Target, a LytTr DNA-binding domain protein from Erysipelotrichales: MKVLIECEEDNELEVVIRCNKIDDEVRRIISLFEDKHFIIGKLDNRSYQIKIDDIYYLEANEDRAFIYCEDKVYETSLRLYELEDQLDPRLFVRISKSILLNLNKLDNVRALLNGRYEALLINRERLIITRHYVSSFKEKFGM

Starting minibinder, 78 residues: QNEKFPEKEKLPWPEYQEKLAEYRKELIKELKEVRKKKGEEEAEKVARERLEEFHKKFGGPYISENLIDDILVEVEEQ

Backbone model:
């Protein structure tokens, strides 16, 4: 097996697998890149690997952050800016000073008085998109 | 209703959400009256106080500013 690394100033990270067949060795290599971004969360003194796709939103409160899933809320030691750095910026958008929303969990939005928006999630939870974040949200949502 | 201390005041998230949804209906009724009689600033103050009481009773991750805003939006629309 040969490994080639080309580091150039404008390169994006990519992995190229050149093989004559897709066998178990190739599948094992691919699985390293399909093994997901997890966030470690705590609940009831237990640590869990939380799949990014299961996260509805994240909310900071003081020096703690919380990971909201469909049925459980976990606490993380990561701060919101650290979470923002690890999460896909096309999917996780900041909607307030304290909230990152997973756009894949968003059902719809509506405009409110005073320049805010209401975000309705697919689990029927409602979140407020505050004025400062409306422009960046619209850009990522495609408004 | 059994004693579940030291963590008996903390509901699991789905149960907390159900209790909150029921409580929210009554809270909005109260807040509409407060807003009508004493204005929006007092309604916000009362909302915070009621949600703090709810949180102390049932536990939850914490009291979200976003939740307060969402409730007040509904109060204003009705």
């Amino acid at each position: 097996m040969k490994v080639l690394i080309e580091c150039e100033e404008d390169n994006e990270l990519e992995v190229v697998i050149r093989c004559n067949k897709i066998d178990d060795e190739v599948r094992r290599i691919i699985s390293l890149f399909e093994d997901k971004h997890f966030i470690i969360g705590k609940l009831d003194n237990r640590s869990y690997q939380i799949k990014i796709d299961d996260i509805y939103y994240l909310e900071a409160n003081e020096d703690r952050a919380f990971i909201y899933c469909e049925d459980k809320v976990y606490e993380t030691s990561l701060r919101l800016y650290e979470l923002e750095d690890q999460l896909d910026p096309r999917l996780f958008v900041r909607i307030s000073k304290s909230i990152l929303l997973n756009l894949n969990k968003l059902d719809n939005v509506r405009a409110l008085l005073n320049g805010r928006y209401e975000a309705l999630l697919i689990n029927r939870e409602r979140l407020i998109i505050t004025r400062h974040y409306v422009s960046s949200f619209k850009e990522k949502f495609g408004m | 209703q059994n004693e579940k201390f030291p963590e008996k005041e903390k509901l699991p998230w789905p149960e907390y959400q159900e209790k909150l949804a029921e409580y929210r209906k009554e809270l909005i009724k109260e807040l509409k009256e407060v807003r009508k009689k004493k204005g929006e600033e007092e309604a916000e103050k009362v909302a915070r106080e009621r949600l703090e009481e709810f949180h102390k009773k049932f536990g939850g991750p914490y009291i979200s500013e976003n939740l307060i805003d969402d409730i007040l939006v509904e109060v204003e629309e009705q």

The site lay mainly on the target's strands. Binder helix 1 and the loop around Tyr62 covered target Phe66, Tyr68 and their neighbours, while binder helix 3 lay against target Ile99, Leu112 and Ile128, among charged side chains. All structures and outcomes came from comparing computed models, and none was measured. Each mutant was made from the current lead, initially the starting design, and judged against it.

## Mutant V73E

Binder Val73, on helix 3, rested against target Leu112. Swapping it for glutamate rendered the binder less potent in the prediction. No reliable binding geometry emerged, possibly because a carboxylate is a poor partner for leucine.

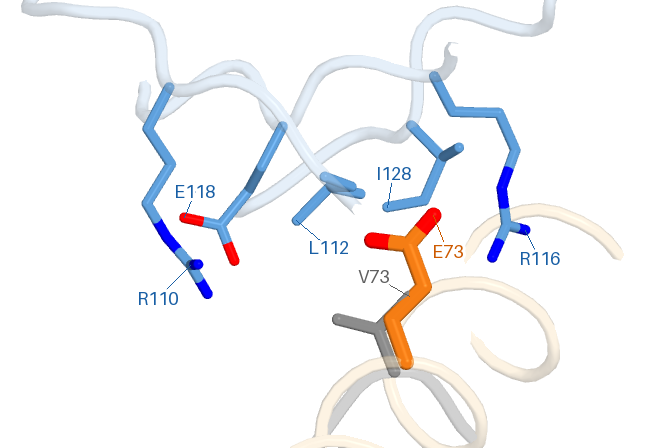
V73E overlaid on the earlier pose, with the old side chain in gray, the new in orange and target residues, including Leu112 and Glu118, in blue. Each close-up shows one of several predicted models, with close polar atoms joined by dashes; the description keeps to bonds found in a majority of the models.

## Mutant N66V

Binder Asn66, on helix 3, touched target Ile99, Leu127 and Ile128 and hydrogen-bonded to the Ile128 backbone. Variant N66V was modelled as a compromised binder. Its placement was uncertain, but valine's side chain cannot form hydrogen bonds, which may explain the loss.

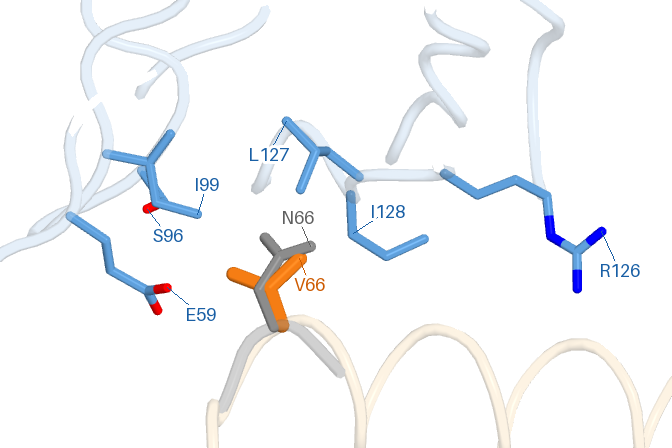
N66V overlaid on the earlier pose, with target Ile99, Leu127 and Ile128.

## Mutant N66G

N66G removed the same binder side chain from beside target Ile99, Leu127 and Ile128. The predicted outcome was a decline in binding. No dependable contacts could be assigned. Glycine offers nothing to pack or bond with in place of the amide, and may also loosen the helix.

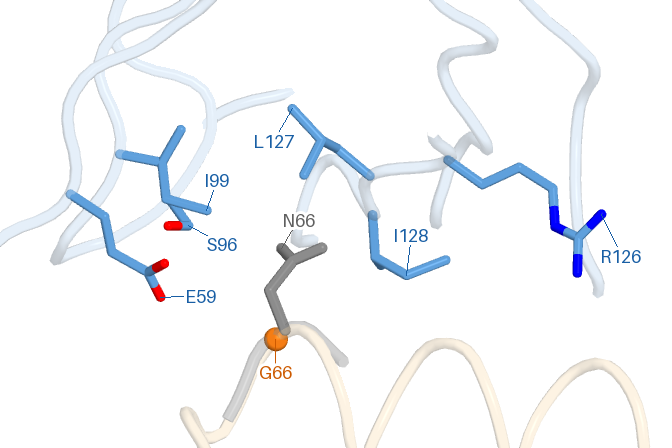
N66G superimposed on the earlier pose, with target Ile99, Leu127 and Ile128.

## Mutant D69W

The next swap, D69W, replaced a helix 3 aspartate that only grazed target Arg116 and Ile128. It was predicted to hurt binding. The mutant had no well-defined pose, and such faint original contacts did not explain the result, although tryptophan may have been too bulky.

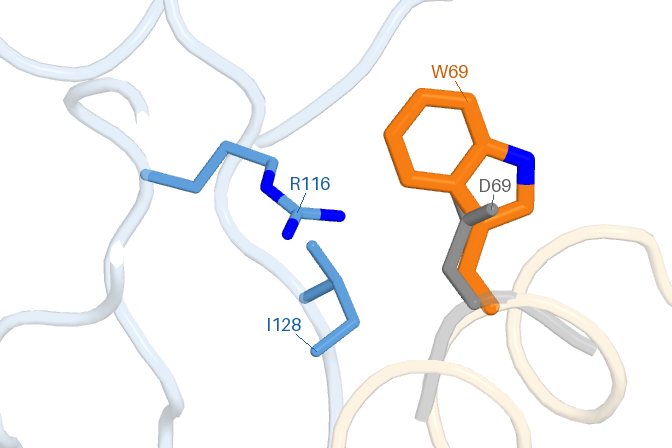
D69W with target Arg116 and Ile128.

## Mutant N66W

N66W put an indole in place of the binder amide that bonded to the backbone of target Ile128. It rendered the binder less potent in the model. The complex was poorly defined, and the large ring probably could not reproduce asparagine's fit.

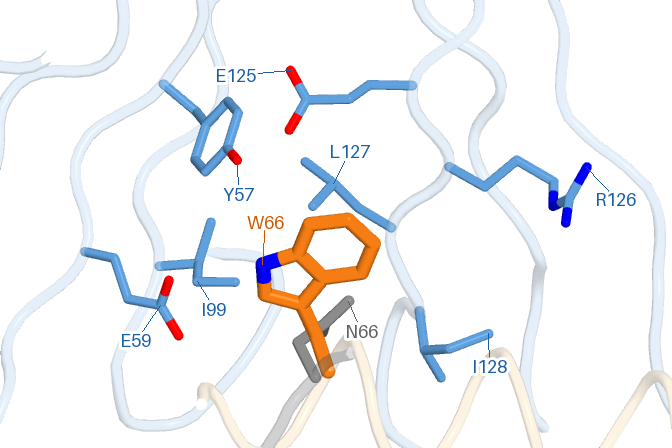
N66W laid over the earlier pose, with target Tyr57, Ile99, Leu127 and Ile128.

## Mutant S64E

Binder Ser64, in the loop before helix 3, hydrogen-bonded to target Glu59. Variant S64E behaved as a weaker binder in the prediction. It could not be positioned reliably, plausibly because a hydrogen-bond donor had become a longer side chain that would repel Glu59.

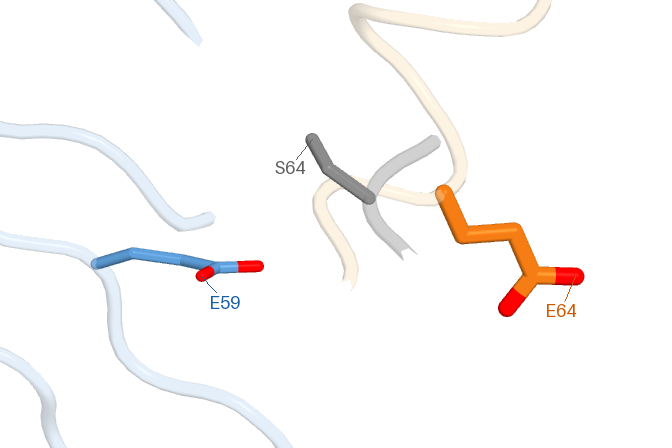
S64E with target Glu59.

## Mutant N66S

N66S shortened the binder residue that met target Ile99, Leu127 and Ile128, while keeping it polar. The computed result was a decline in binding. The new contacts were uncertain, but serine may be too short to pack there and reach the target backbone.

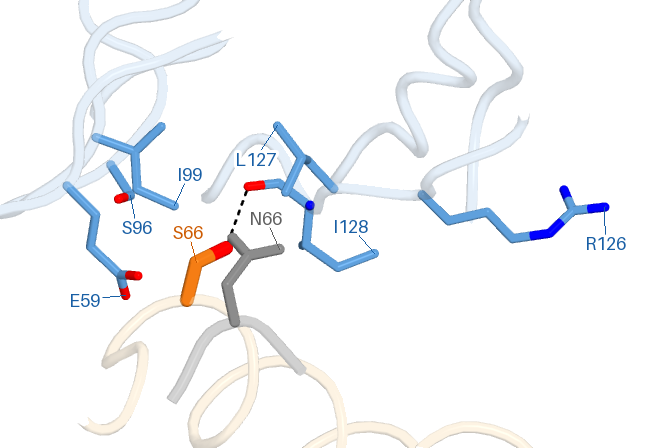
N66S with target Ile99, Leu127 and Ile128.

## Mutant E9F

E9F concerned a binder loop glutamate with no consistent target contact. The swap was predicted to help binding, and the mutant became the current lead. Phe9 packed against target Val73, and binder Trp13 gained a backbone-to-backbone hydrogen bond with target Asp71. The ring probably extended the nonpolar contact that Trp13 already made with this part of the target.

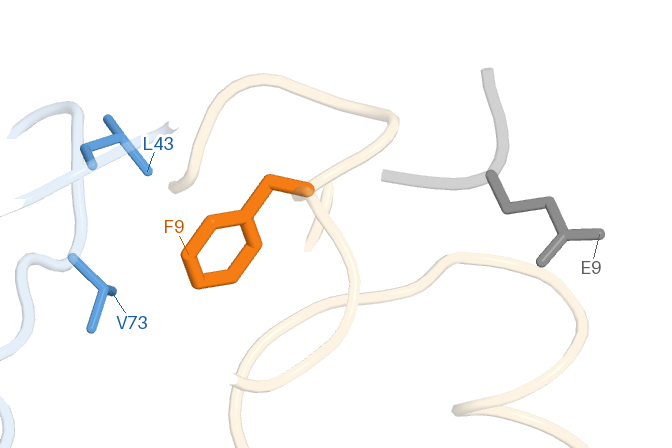
E9F with target Leu43 and Val73, the old binder overlaid on the new pose.

## Mutant Y62F

In the current lead, binder loop residue Tyr62 lay against target Glu59, Asn61 and Phe66, and hydrogen-bonded to Glu59 and the Ala60 backbone. Y62F rendered the binder far more potent in the prediction and was carried forward with E9F. Phe62 lost both hydrogen bonds but packed against all four target residues. The hydroxyl's bonds may not have repaid the cost of removing it from water, or may have held the ring in a less favorable position.

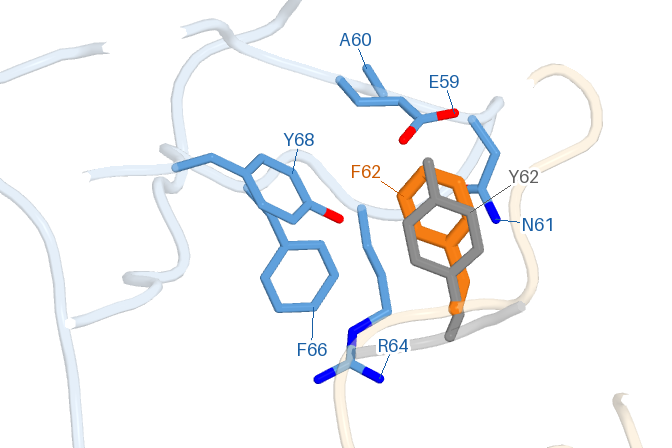
Y62F with target Glu59, Ala60, Asn61 and Phe66.

## Mutant N66D

Binder Asn66 now touched target Ile99 and Ile128 and still bonded to the Ile128 backbone. Variant N66D was modelled as a severely compromised binder, and no trustworthy pose was obtained. Aspartate has nearly the shape of asparagine but is charged and cannot donate a side-chain hydrogen bond, suggesting that the amide's chemistry mattered as well as its size.

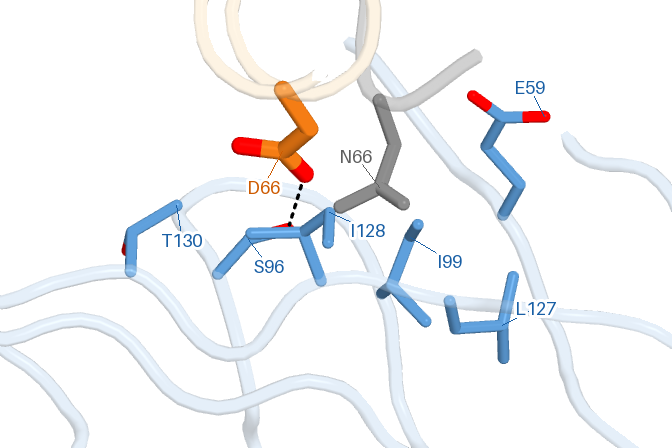
N66D with target Glu59, Ile99 and Ile128.

## Mutant V73K

V73K introduced a positive charge where binder Val73 met target Leu112. The predicted outcome was a steep decline in binding. The model did not settle on a bound arrangement. Since glutamate had also fared poorly, the likely problem was replacing a compact nonpolar group with a long charged one of either sign.

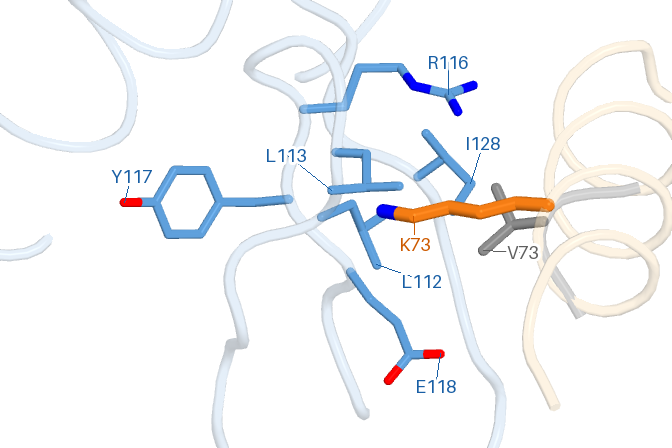
V73K overlaid on the earlier pose, with target Leu112, Arg116 and Glu118.

## Mutant V73Y

V73Y placed an aromatic ring at the same binder position, beside target Leu112. It was predicted to hurt binding. Tyr73 kept that contact, reached target Leu113 and hydrogen-bonded to its backbone. These added contacts did not account for the decline, though accommodating the larger ring may have carried a cost.

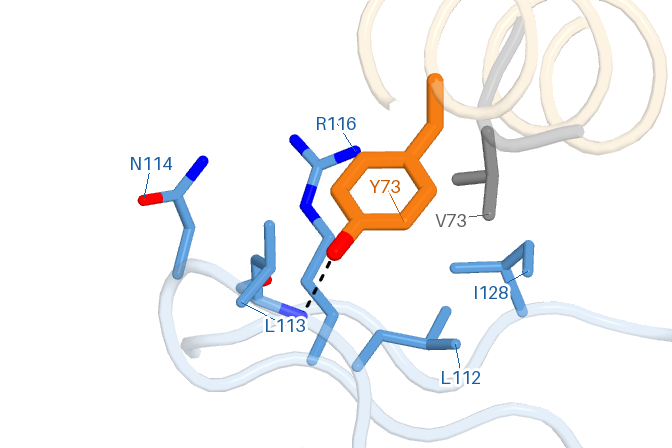
V73Y with target Leu112, Leu113 and Asn114.

## Mutant S64N

S64N exchanged the binder hydroxyl that bonded to target Glu59 for an amide. It rendered the binder far less potent in the model and left its placement unresolved. Asparagine can also donate hydrogen bonds, so serine's small size or particular geometry probably mattered.

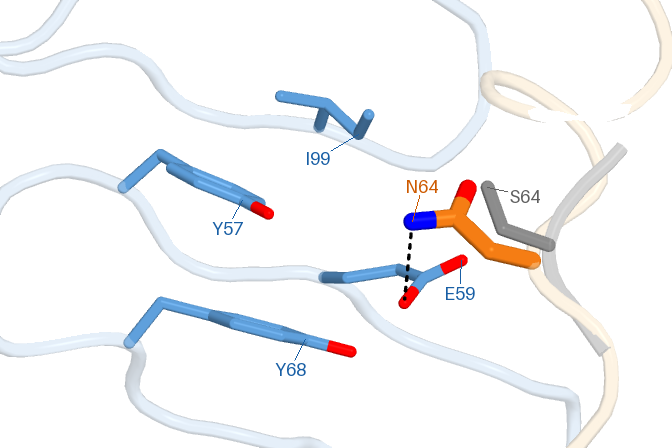
S64N with target Tyr57, Glu59, Tyr68 and Ile99.

## Mutant F62I

Binder Phe62 contacted target Glu59, Ala60, Asn61 and Phe66. Variant F62I behaved as a much poorer binder in the prediction. Ile62 retained Glu59 and Phe66 but lost Ala60 and Asn61, suggesting that a shorter, branched side chain could not cover the surface as a flat ring did.

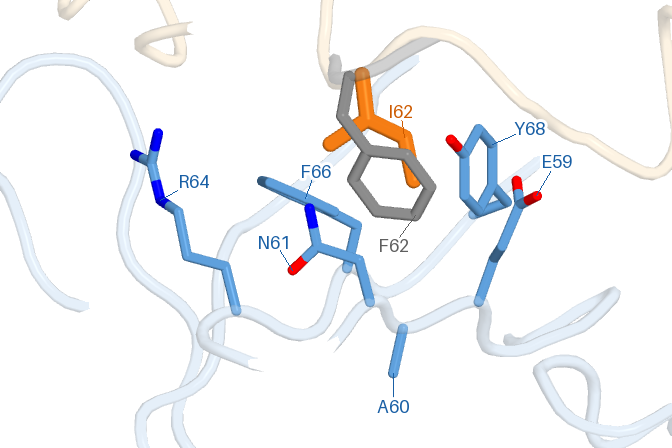
F62I with target Glu59, Ala60, Asn61 and Phe66.

## Mutant S64H

S64H put an imidazole in place of the binder serine paired with target Glu59. The computed outcome was a large decline in binding, with no credible pose. Histidine, like glutamate and asparagine, is larger than serine, so limited room was a plausible common cause.

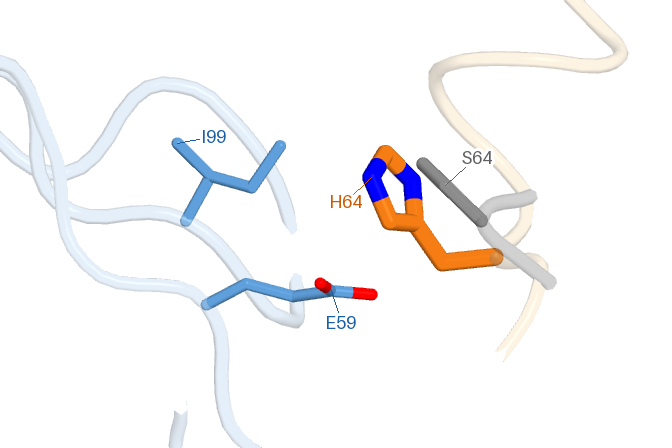
S64H with target Glu59 and Ile99.

## Mutant F9L

F9L revisited the binder loop phenylalanine that rested on target Val73. It was predicted to weaken binding, and Phe9 was retained. Leu9 still touched target Val73, but binder Gln17 lost a hydrogen bond to target Glu125, and binder Phe62 lost contact with target Ala60. The smaller side chain may have seated the binder differently.

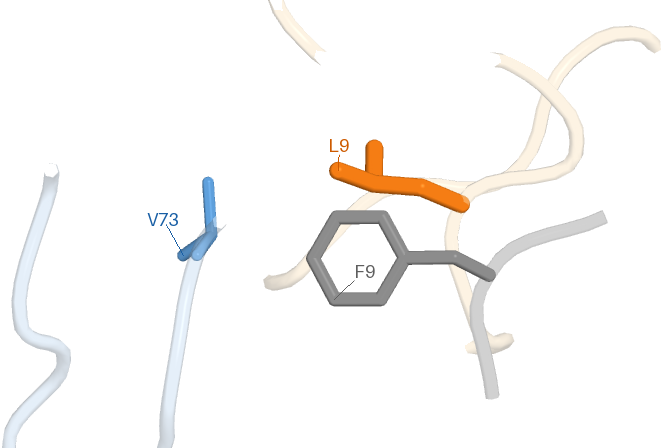
F9L with target Val73.

## Mutant D70S

Binder Asp70, on helix 3, packed against target Ile128 and formed a salt bridge with target Arg126, but lay near the like-charged target Glu118. D70S rendered the binder far more potent in the prediction, and the mutant became the current lead.

Ser70 kept only the Ile128 contact. Elsewhere, binder Lys8 gained a salt bridge with target Asp44, and binder Trp13 a hydrogen bond to the backbone of target Cys69. Binder Glu74 lost its salt bridge with target Arg126, while binder Pro61 and Phe62 lost contact with target Tyr68 and Ala60, respectively. Relief of the repulsion from Glu118, perhaps aided by the new contacts, probably outweighed these losses.

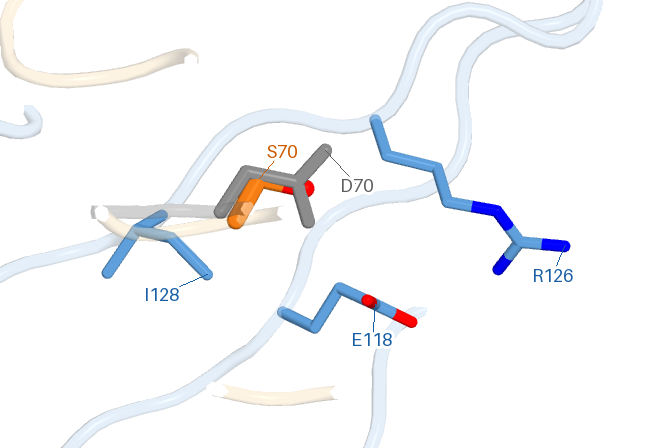
D70S with target Glu118, Arg126 and Ile128.

## Best design and target preferences

The best design carried E9F/Y62F/D70S and was predicted to bind far better than the starting design, with a confidently modelled interface.

Final sequence: QNEKFPEKFKLPWPEYQEKLAEYRKELIKELKEVRKKKGEEEAEKVARERLEEFHKKFGGPFISENLIDSILVEVEEQ

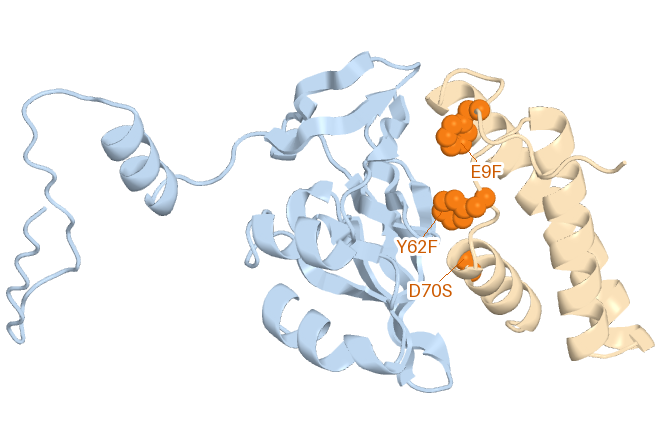
The final complex, with the target in pale blue, the binder in pale orange and the side chains changed by E9F/Y62F/D70S as orange spheres.

The predictions favored phenylalanine at two binder loop positions: 9, against target Val73, and 62, against target Glu59, Asn61 and Phe66. They favored serine at 64 to bond with target Glu59, and asparagine at 66 to bond with the backbone of target Ile128. Further along helix 3, they preferred a small neutral residue at 70 and a compact nonpolar valine at 73, against target Leu112. Binder Trp13 also packed broadly, and binder Glu7, Lys8 and Glu77 paired with target Arg64, Asp44 and Arg110, respectively, although these positions were not varied.

The predictions argued against larger residues at 64, every tested replacement at 66, tryptophan at 69, an acid at 70, and charge or a bulky ring at 73. Aliphatic side chains did not match the rings at 9 and 62, and tyrosine's extra hydrogen bonds at 62 and 73 came with weaker predicted binding.